The target was a phosphotransferase system EIIB component type 2/3 domain-containing protein from Bacillota.

Target sequence: MKKVLIAGGLCGTTMLTAADKIKERCLTRNQEIHVKIQNLWETSYVTPGYDLIIEMFPFFEEEKCPVISGKPFISHIGEKALIEQIVNHLEE

Starting minibinder sequence: SLETMRRLRELMEIGEREYERHKGQMSEPERDVLKDITEFFRRKSQEPEVPIKLMMQEIVYIEAMIDLFDNPVFKAILRILLRKAEELLRRMQQ

All structures and binding effects described here were predicted computationally, and none was measured in an experiment.

The first variant introduced L68Q and F69L into the starting binder. L68, in helix 3, had packed against target K71, I74 and S75, and F69, in the following loop, against I74 and S75. The pair left predicted binding about the same, so the starting binder remained the working design. The binder shifted, with Q68 hydrogen-bonding to K71 and L69 resting on S75. Binder D32 and D36 reached target T13 and G12, respectively, while binder Q57 left target F59. The new contacts may have offset the lost packing.

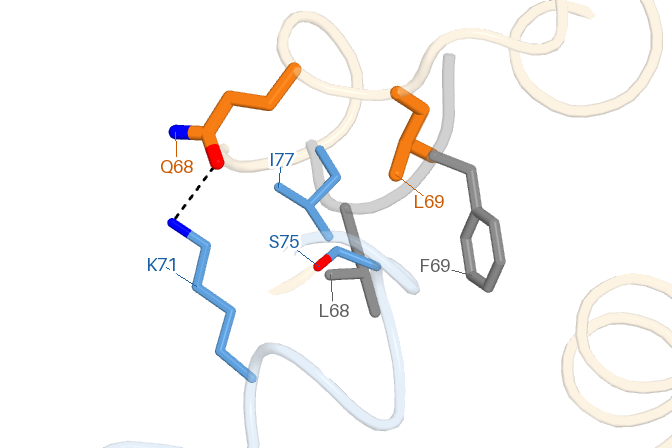
L68Q and F69L near target K71, S75 and I77, with the old binder laid onto the new pose (old side chains gray, new ones orange, target residues blue). Dashes in these pictures mark polar contacts in a single prediction; only those that persist from model to model count as bonds in the text.

Q57D and E58R altered helix 3, where Q57 had packed on target F59 and E58 had hydrogen-bonded to target W41. After these changes, the binder was predicted to hold the target far more loosely, and no reliable pose emerged. Arginine cannot accept a hydrogen bond from tryptophan as glutamate can, and a short, charged aspartate may have covered F59 poorly.

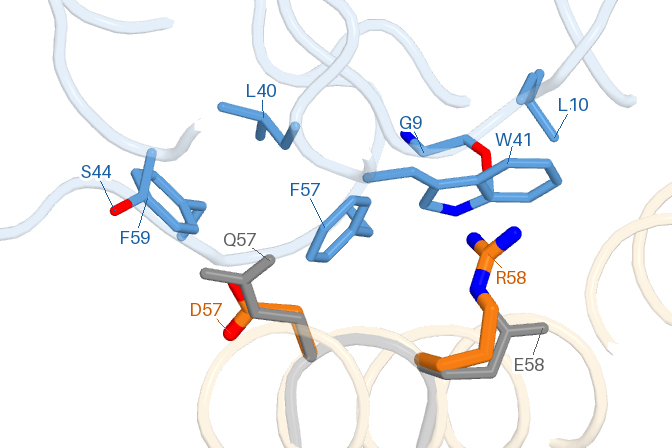
Q57D and E58R laid onto the earlier pose, near target W41, F57 and F59.

The next variant combined L54M and F69Y. Binder L54, in helix 3, had touched target W41, and F69 had touched I74 and S75. Of the two designs, the working design was by far the better predicted binder. The variant could not be placed with confidence. A more flexible methionine or an added hydroxyl could have disturbed nonpolar packing, but their effects were not separated.

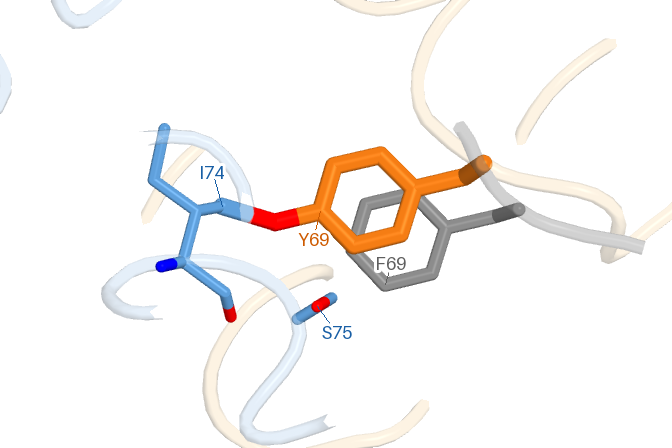
F69Y beside target I74 and S75.

D36Y and E39D both lay in helix 2. D36 had packed on target L10, while E39 had no steady target contact. With these changes in place, the modelled binding was much worse and the pose was uncertain. A tyrosine ring may have been too bulky beside the target's L10 loop, and aspartate supports a helix less well than glutamate does.

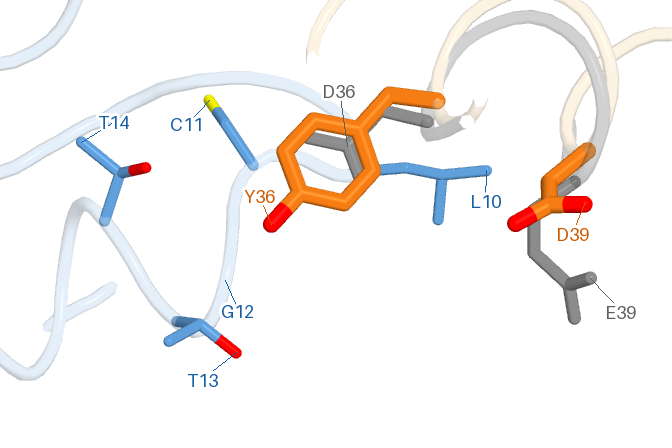
D36Y and E39D near the target segment from L10 to T14.

F40Y was paired with L68K. Binder F40, in helix 2, had packed against target W41, and L68 against K71, I74 and S75. The pair was expected to weaken binding greatly and yielded no dependable pose. Lysine would have brought a positive charge close to target K71, while the tyrosine hydroxyl may have fitted poorly near W41.

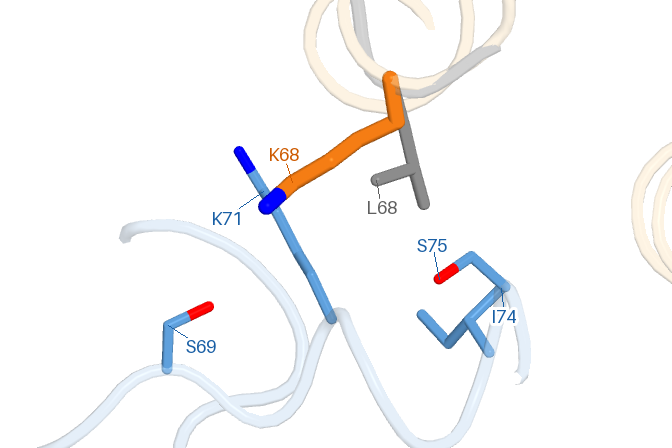
L68K laid onto the earlier pose, near target K71, I74 and S75.

D36E lengthened the acidic side chain touching target L10, and M55V replaced a helix 3 residue with no steady target contact. The binder bearing both was predicted to engage the target less tightly than the working design. E36 packed on target C11 instead of L10, and V55 made no steady contact. The longer acid may have sat less well against the loop, or the β-branched valine may have destabilized its helix.

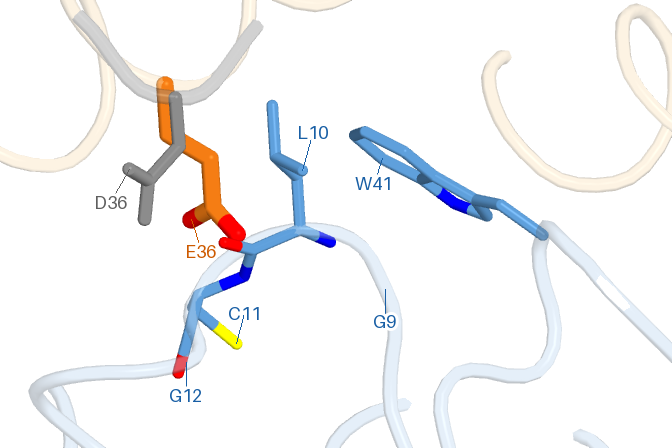
D36E near target L10, C11, G12 and W41.

L2P and E28P placed prolines in helices 1 and 2, at positions that had no lasting contact with the target. This combination worsened predicted binding and left the pose unresolved. Proline restricts the backbone and could have altered the binder's own structure, but the contacts offered no explanation.

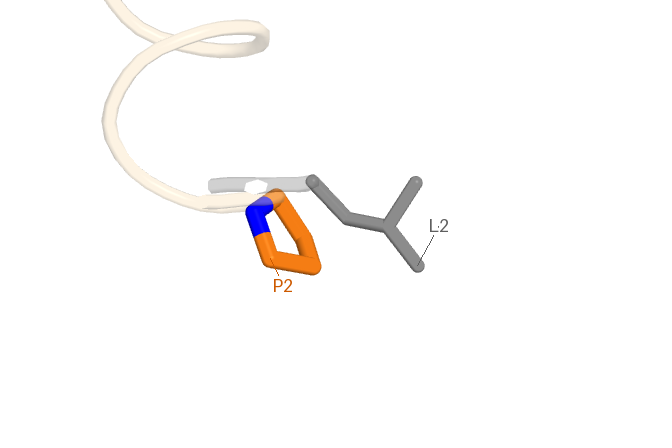
L2P, with no target residue close enough to be drawn.

Y61F removed the hydroxyl from a helix 3 residue that had packed on target F57. It came with A85L in helix 4, where alanine had made no steady target contact. After these changes, the binder was predicted to hold the target far more tightly, and the variant became the working design. F61 packed on target L10 as well as F57, while L85 made no steady contact. A wholly nonpolar ring probably suited this hydrophobic patch, although leucine could also have helped by stabilizing the binder.

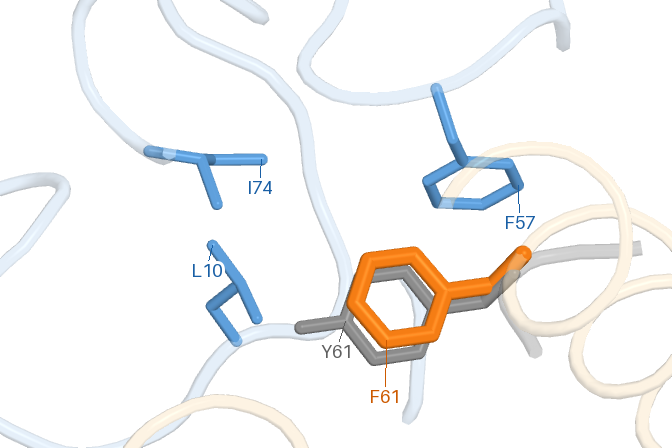
Y61F among target L10, F57 and I74.

L68A and F69M replaced the two binder residues that had covered target I74 and S75, with L68 also reaching K71. Between this variant and the working design, the prediction strongly favored the working design. A68 only grazed target S75 and I77, and M69 retained just I74. The pose shifted, moving binder L54 from target W41 to F59 and bringing binder Q57 against target P58. Alanine was probably too short to support this end of the interface.

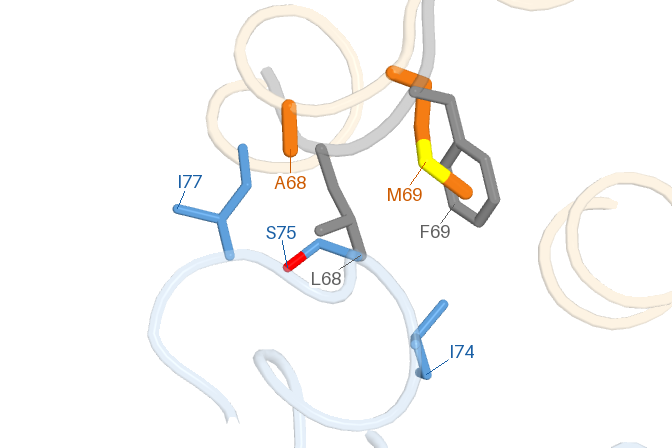
L68A and F69M near target I74, S75 and I77, with the old binder laid onto the new pose.

V60T and A64E lay one turn apart in helix 3. V60 had packed on target P58, and A64 had made only marginal contact with P58 and K71. With both in place, the modelled binding was much better, and this variant became the working design. T60 kept the P58 contact, while E64 packed against K71 and formed a salt bridge with it. Elsewhere, binder K44 hydrogen-bonded to the target W41 backbone, binder K53 paired with target E61, and binder L54 reached target F57, although binder Q57 lost target F59. The charge pairing at K71 was a plausible cause, but it was not tested apart from V60T.

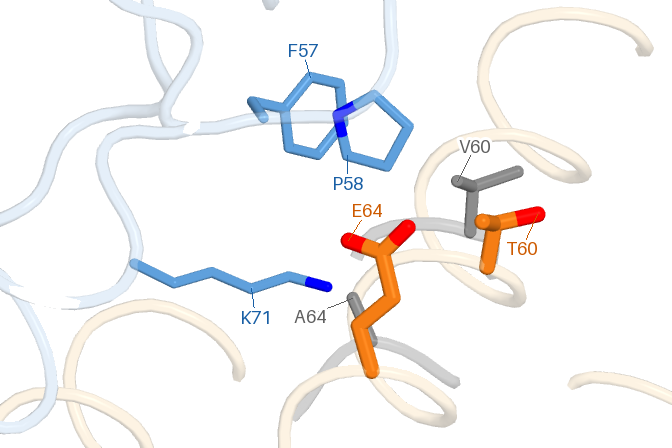
V60T and A64E near target F57, P58 and K71.

F40L and K44I changed neighboring turns of helix 2. F40 had packed on target W41, while K44 had hydrogen-bonded to the W41 backbone and formed a salt bridge with target E42. The pair was expected to weaken binding severely, and no reliable complex was obtained. Isoleucine could make neither polar interaction, and leucine probably matched the tryptophan less well than a flat ring did.

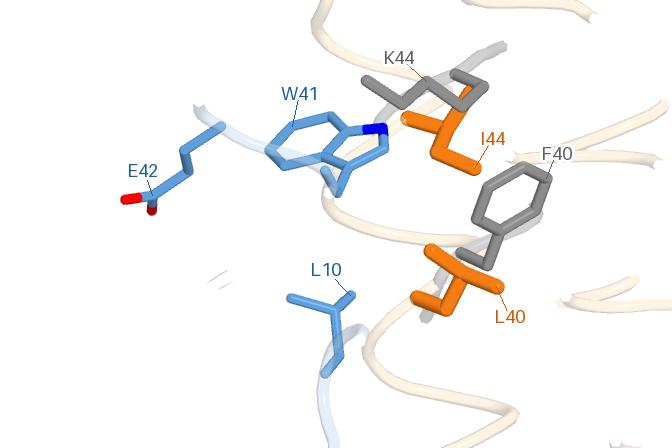
F40L and K44I near target L10, W41 and E42.

F40M and F69T replaced the binder phenylalanines that had rested on target W41 and on I74 and S75, respectively. The resulting binder was predicted to engage the target far less tightly than the working design, with no well-defined pose. Removing both rings probably weakened packing at separate parts of the interface at once.

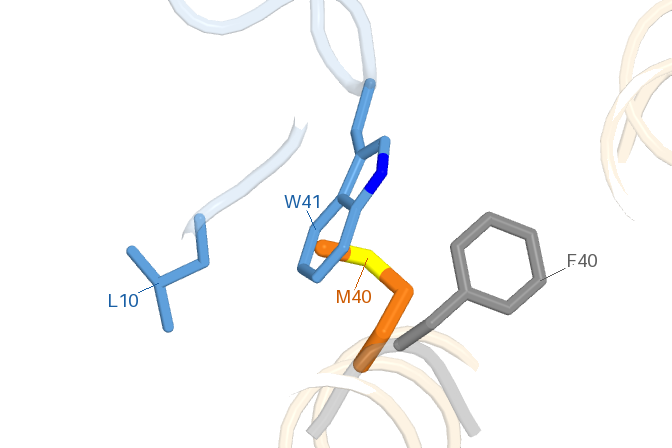
F40M laid onto the earlier pose, near target L10 and W41.

L54V and M65I introduced β-branched residues into helix 3. L54 had packed on target W41 and F57, and M65 on target I74. Together they greatly worsened predicted binding. I65 still touched I74, but V54 scarcely reached W41, suggesting that valine was too short. Binder F40, F61 and E64 gained packing on target L10, C11 and P58, respectively. However, binder K44 and Q57 lost their hydrogen bonds to the target backbone, and binder K53 lost its salt bridge.

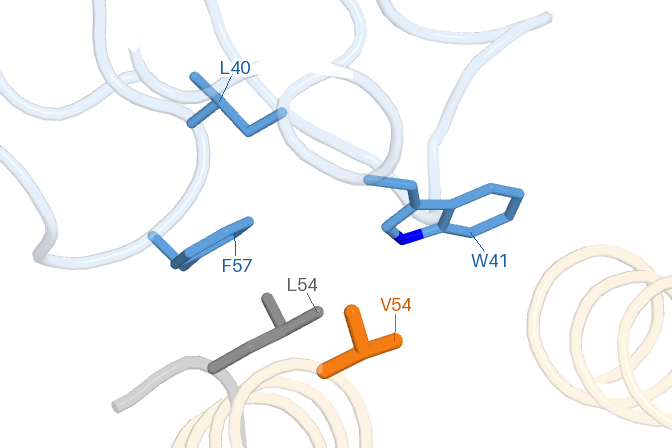
L54V near target L40, W41 and F57.

E64K reversed the charge of the binder residue paired with target K71, and L68M replaced the leucine that had packed on K71, I74 and S75. After these changes, the predicted hold on the target was far looser, and the binder's position was uncertain. Repulsion between binder K64 and target K71 was a likely cause, though methionine may also have contributed.

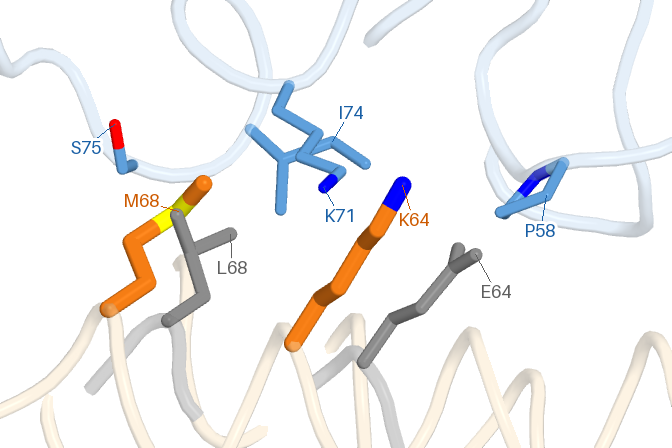
E64K and L68M near target P58, K71, I74 and S75.

F40L was next combined with Q57V. Binder F40 had touched target W41, while Q57 had packed on target F57 and hydrogen-bonded to the P58 backbone. Of the two designs, the working design was the much stronger predicted binder. L40 packed on target L10 and W41, V57 on target F57 and F59, and binder E64 on P58. The P58 hydrogen bond disappeared, as did binder D36's packing on C11, L54's on F57 and K53's salt bridge. The added nonpolar contacts apparently did not compensate.

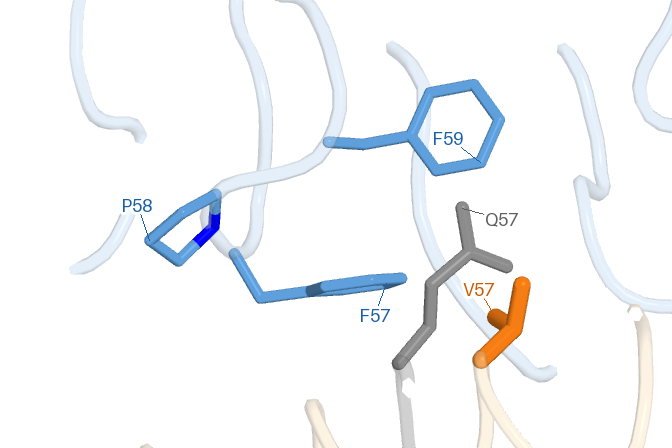
Q57V near target F57, P58 and F59.

E28P was paired with D36Q in helix 2. E28 had no steady target contact, whereas D36 had hydrogen-bonded to the backbone of target L10 and C11 and packed on C11 and W41. With these changes, the modelled binding was about the same, and the working design was retained. P28 made no steady contact, Q36 kept only the C11 packing, and binder Q57 lost its hydrogen bond to target P58. These hydrogen bonds thus seemed dispensable here, for reasons the contacts did not reveal.

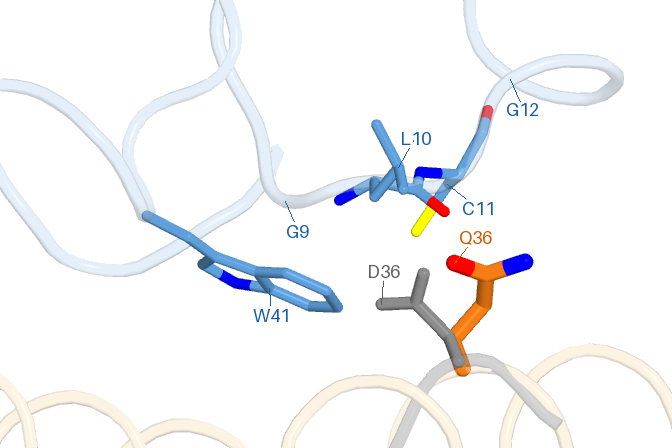
D36Q near target G9, L10, C11, G12 and W41.

F40I and F61Y altered the binder rings that had packed on target W41 and on F57 and P58, respectively. The pair was expected to weaken binding greatly. I40 touched target W41 and F57, and Y61 kept the F57 and P58 contacts. However, binder D36 lost its C11 packing, K44 its backbone hydrogen bond and K53 its salt bridge. Either the branched isoleucine or the restored hydroxyl may have unsettled the surrounding fit.

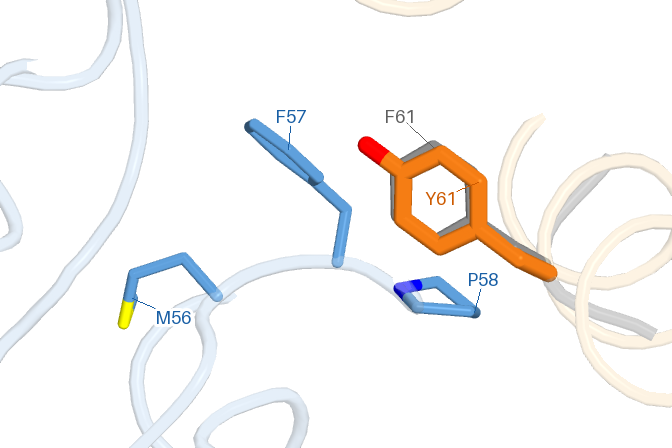
F61Y near target M56, F57 and P58, with the old binder laid onto the new pose.

V33A and F40Y changed helix 2, where V33 had lightly brushed target I74 and F40 had packed on W41. This binder was predicted to engage the target far less tightly than the working design. A33 made no steady contact, and Y40 touched target L10 and W41 in a shifted pose. Binder P29 reached target S75 and binder D36 hydrogen-bonded to T13 and T14, but binder R43 left L10, K44 lost its backbone hydrogen bond and K53 its salt bridge. Accommodating the hydroxyl, or losing the valine's bulk, may have displaced the helix.

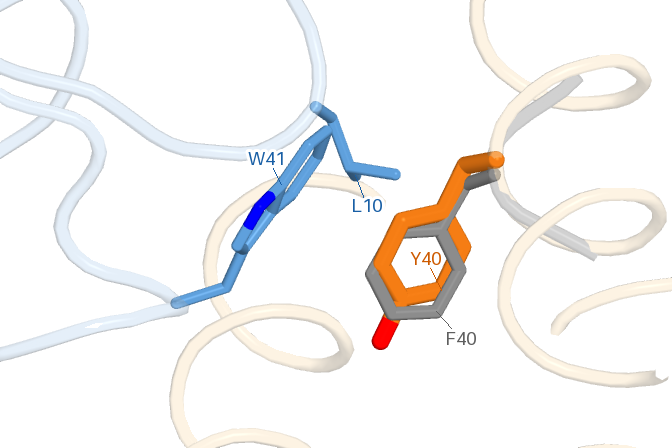
F40Y near target L10 and W41, with the old binder laid onto the new pose.

The best design overall carried V60T, Y61F, A64E and A85L. It had a confidently modelled interface and was predicted to bind far better than the starting binder.

Final sequence: SLETMRRLRELMEIGEREYERHKGQMSEPERDVLKDITEFFRRKSQEPEVPIKLMMQEITFIEEMIDLFDNPVFKAILRILLRKLEELLRRMQQ

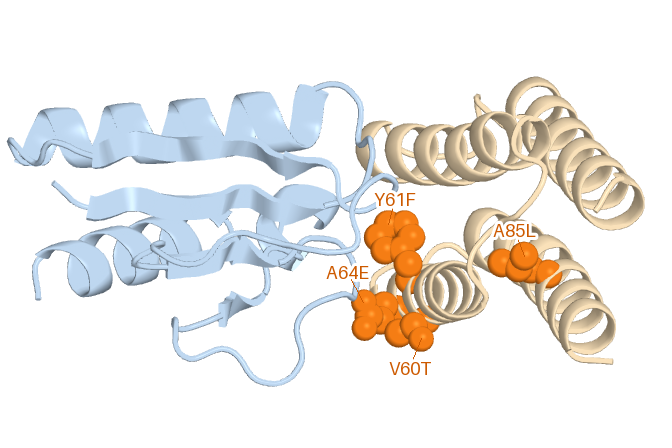
The final complex, with the target pale blue, the binder pale orange and the side chains that differ from the start as orange spheres.

The predictions favored a nonpolar center, with binder F40 and L54 against target W41 and binder F61 against target F57 and P58. Every variant that replaced F40, whether with tyrosine or an aliphatic residue, fared far worse, as did those replacing L54. Binder M65, L68 and F69 covered the target surface around I74 and S75. Glutamine at 68 with leucine at 69 was tolerated there, but the other replacements were disfavored.

Around this center, the predictions favored complementary charges: binder E64 against target K71, binder K44 against target E42, and binder K53 against target E61. Binder T60 and Q57 lay against target P58, and position 36 accepted aspartate or glutamine beside the L10 and C11 loop. Features to avoid were lysine facing target K71, tyrosine at binder positions 36, 40 or 61, and short side chains at 54, 57 or 68. Because every variant carried paired changes, these preferences for individual positions remained inferences.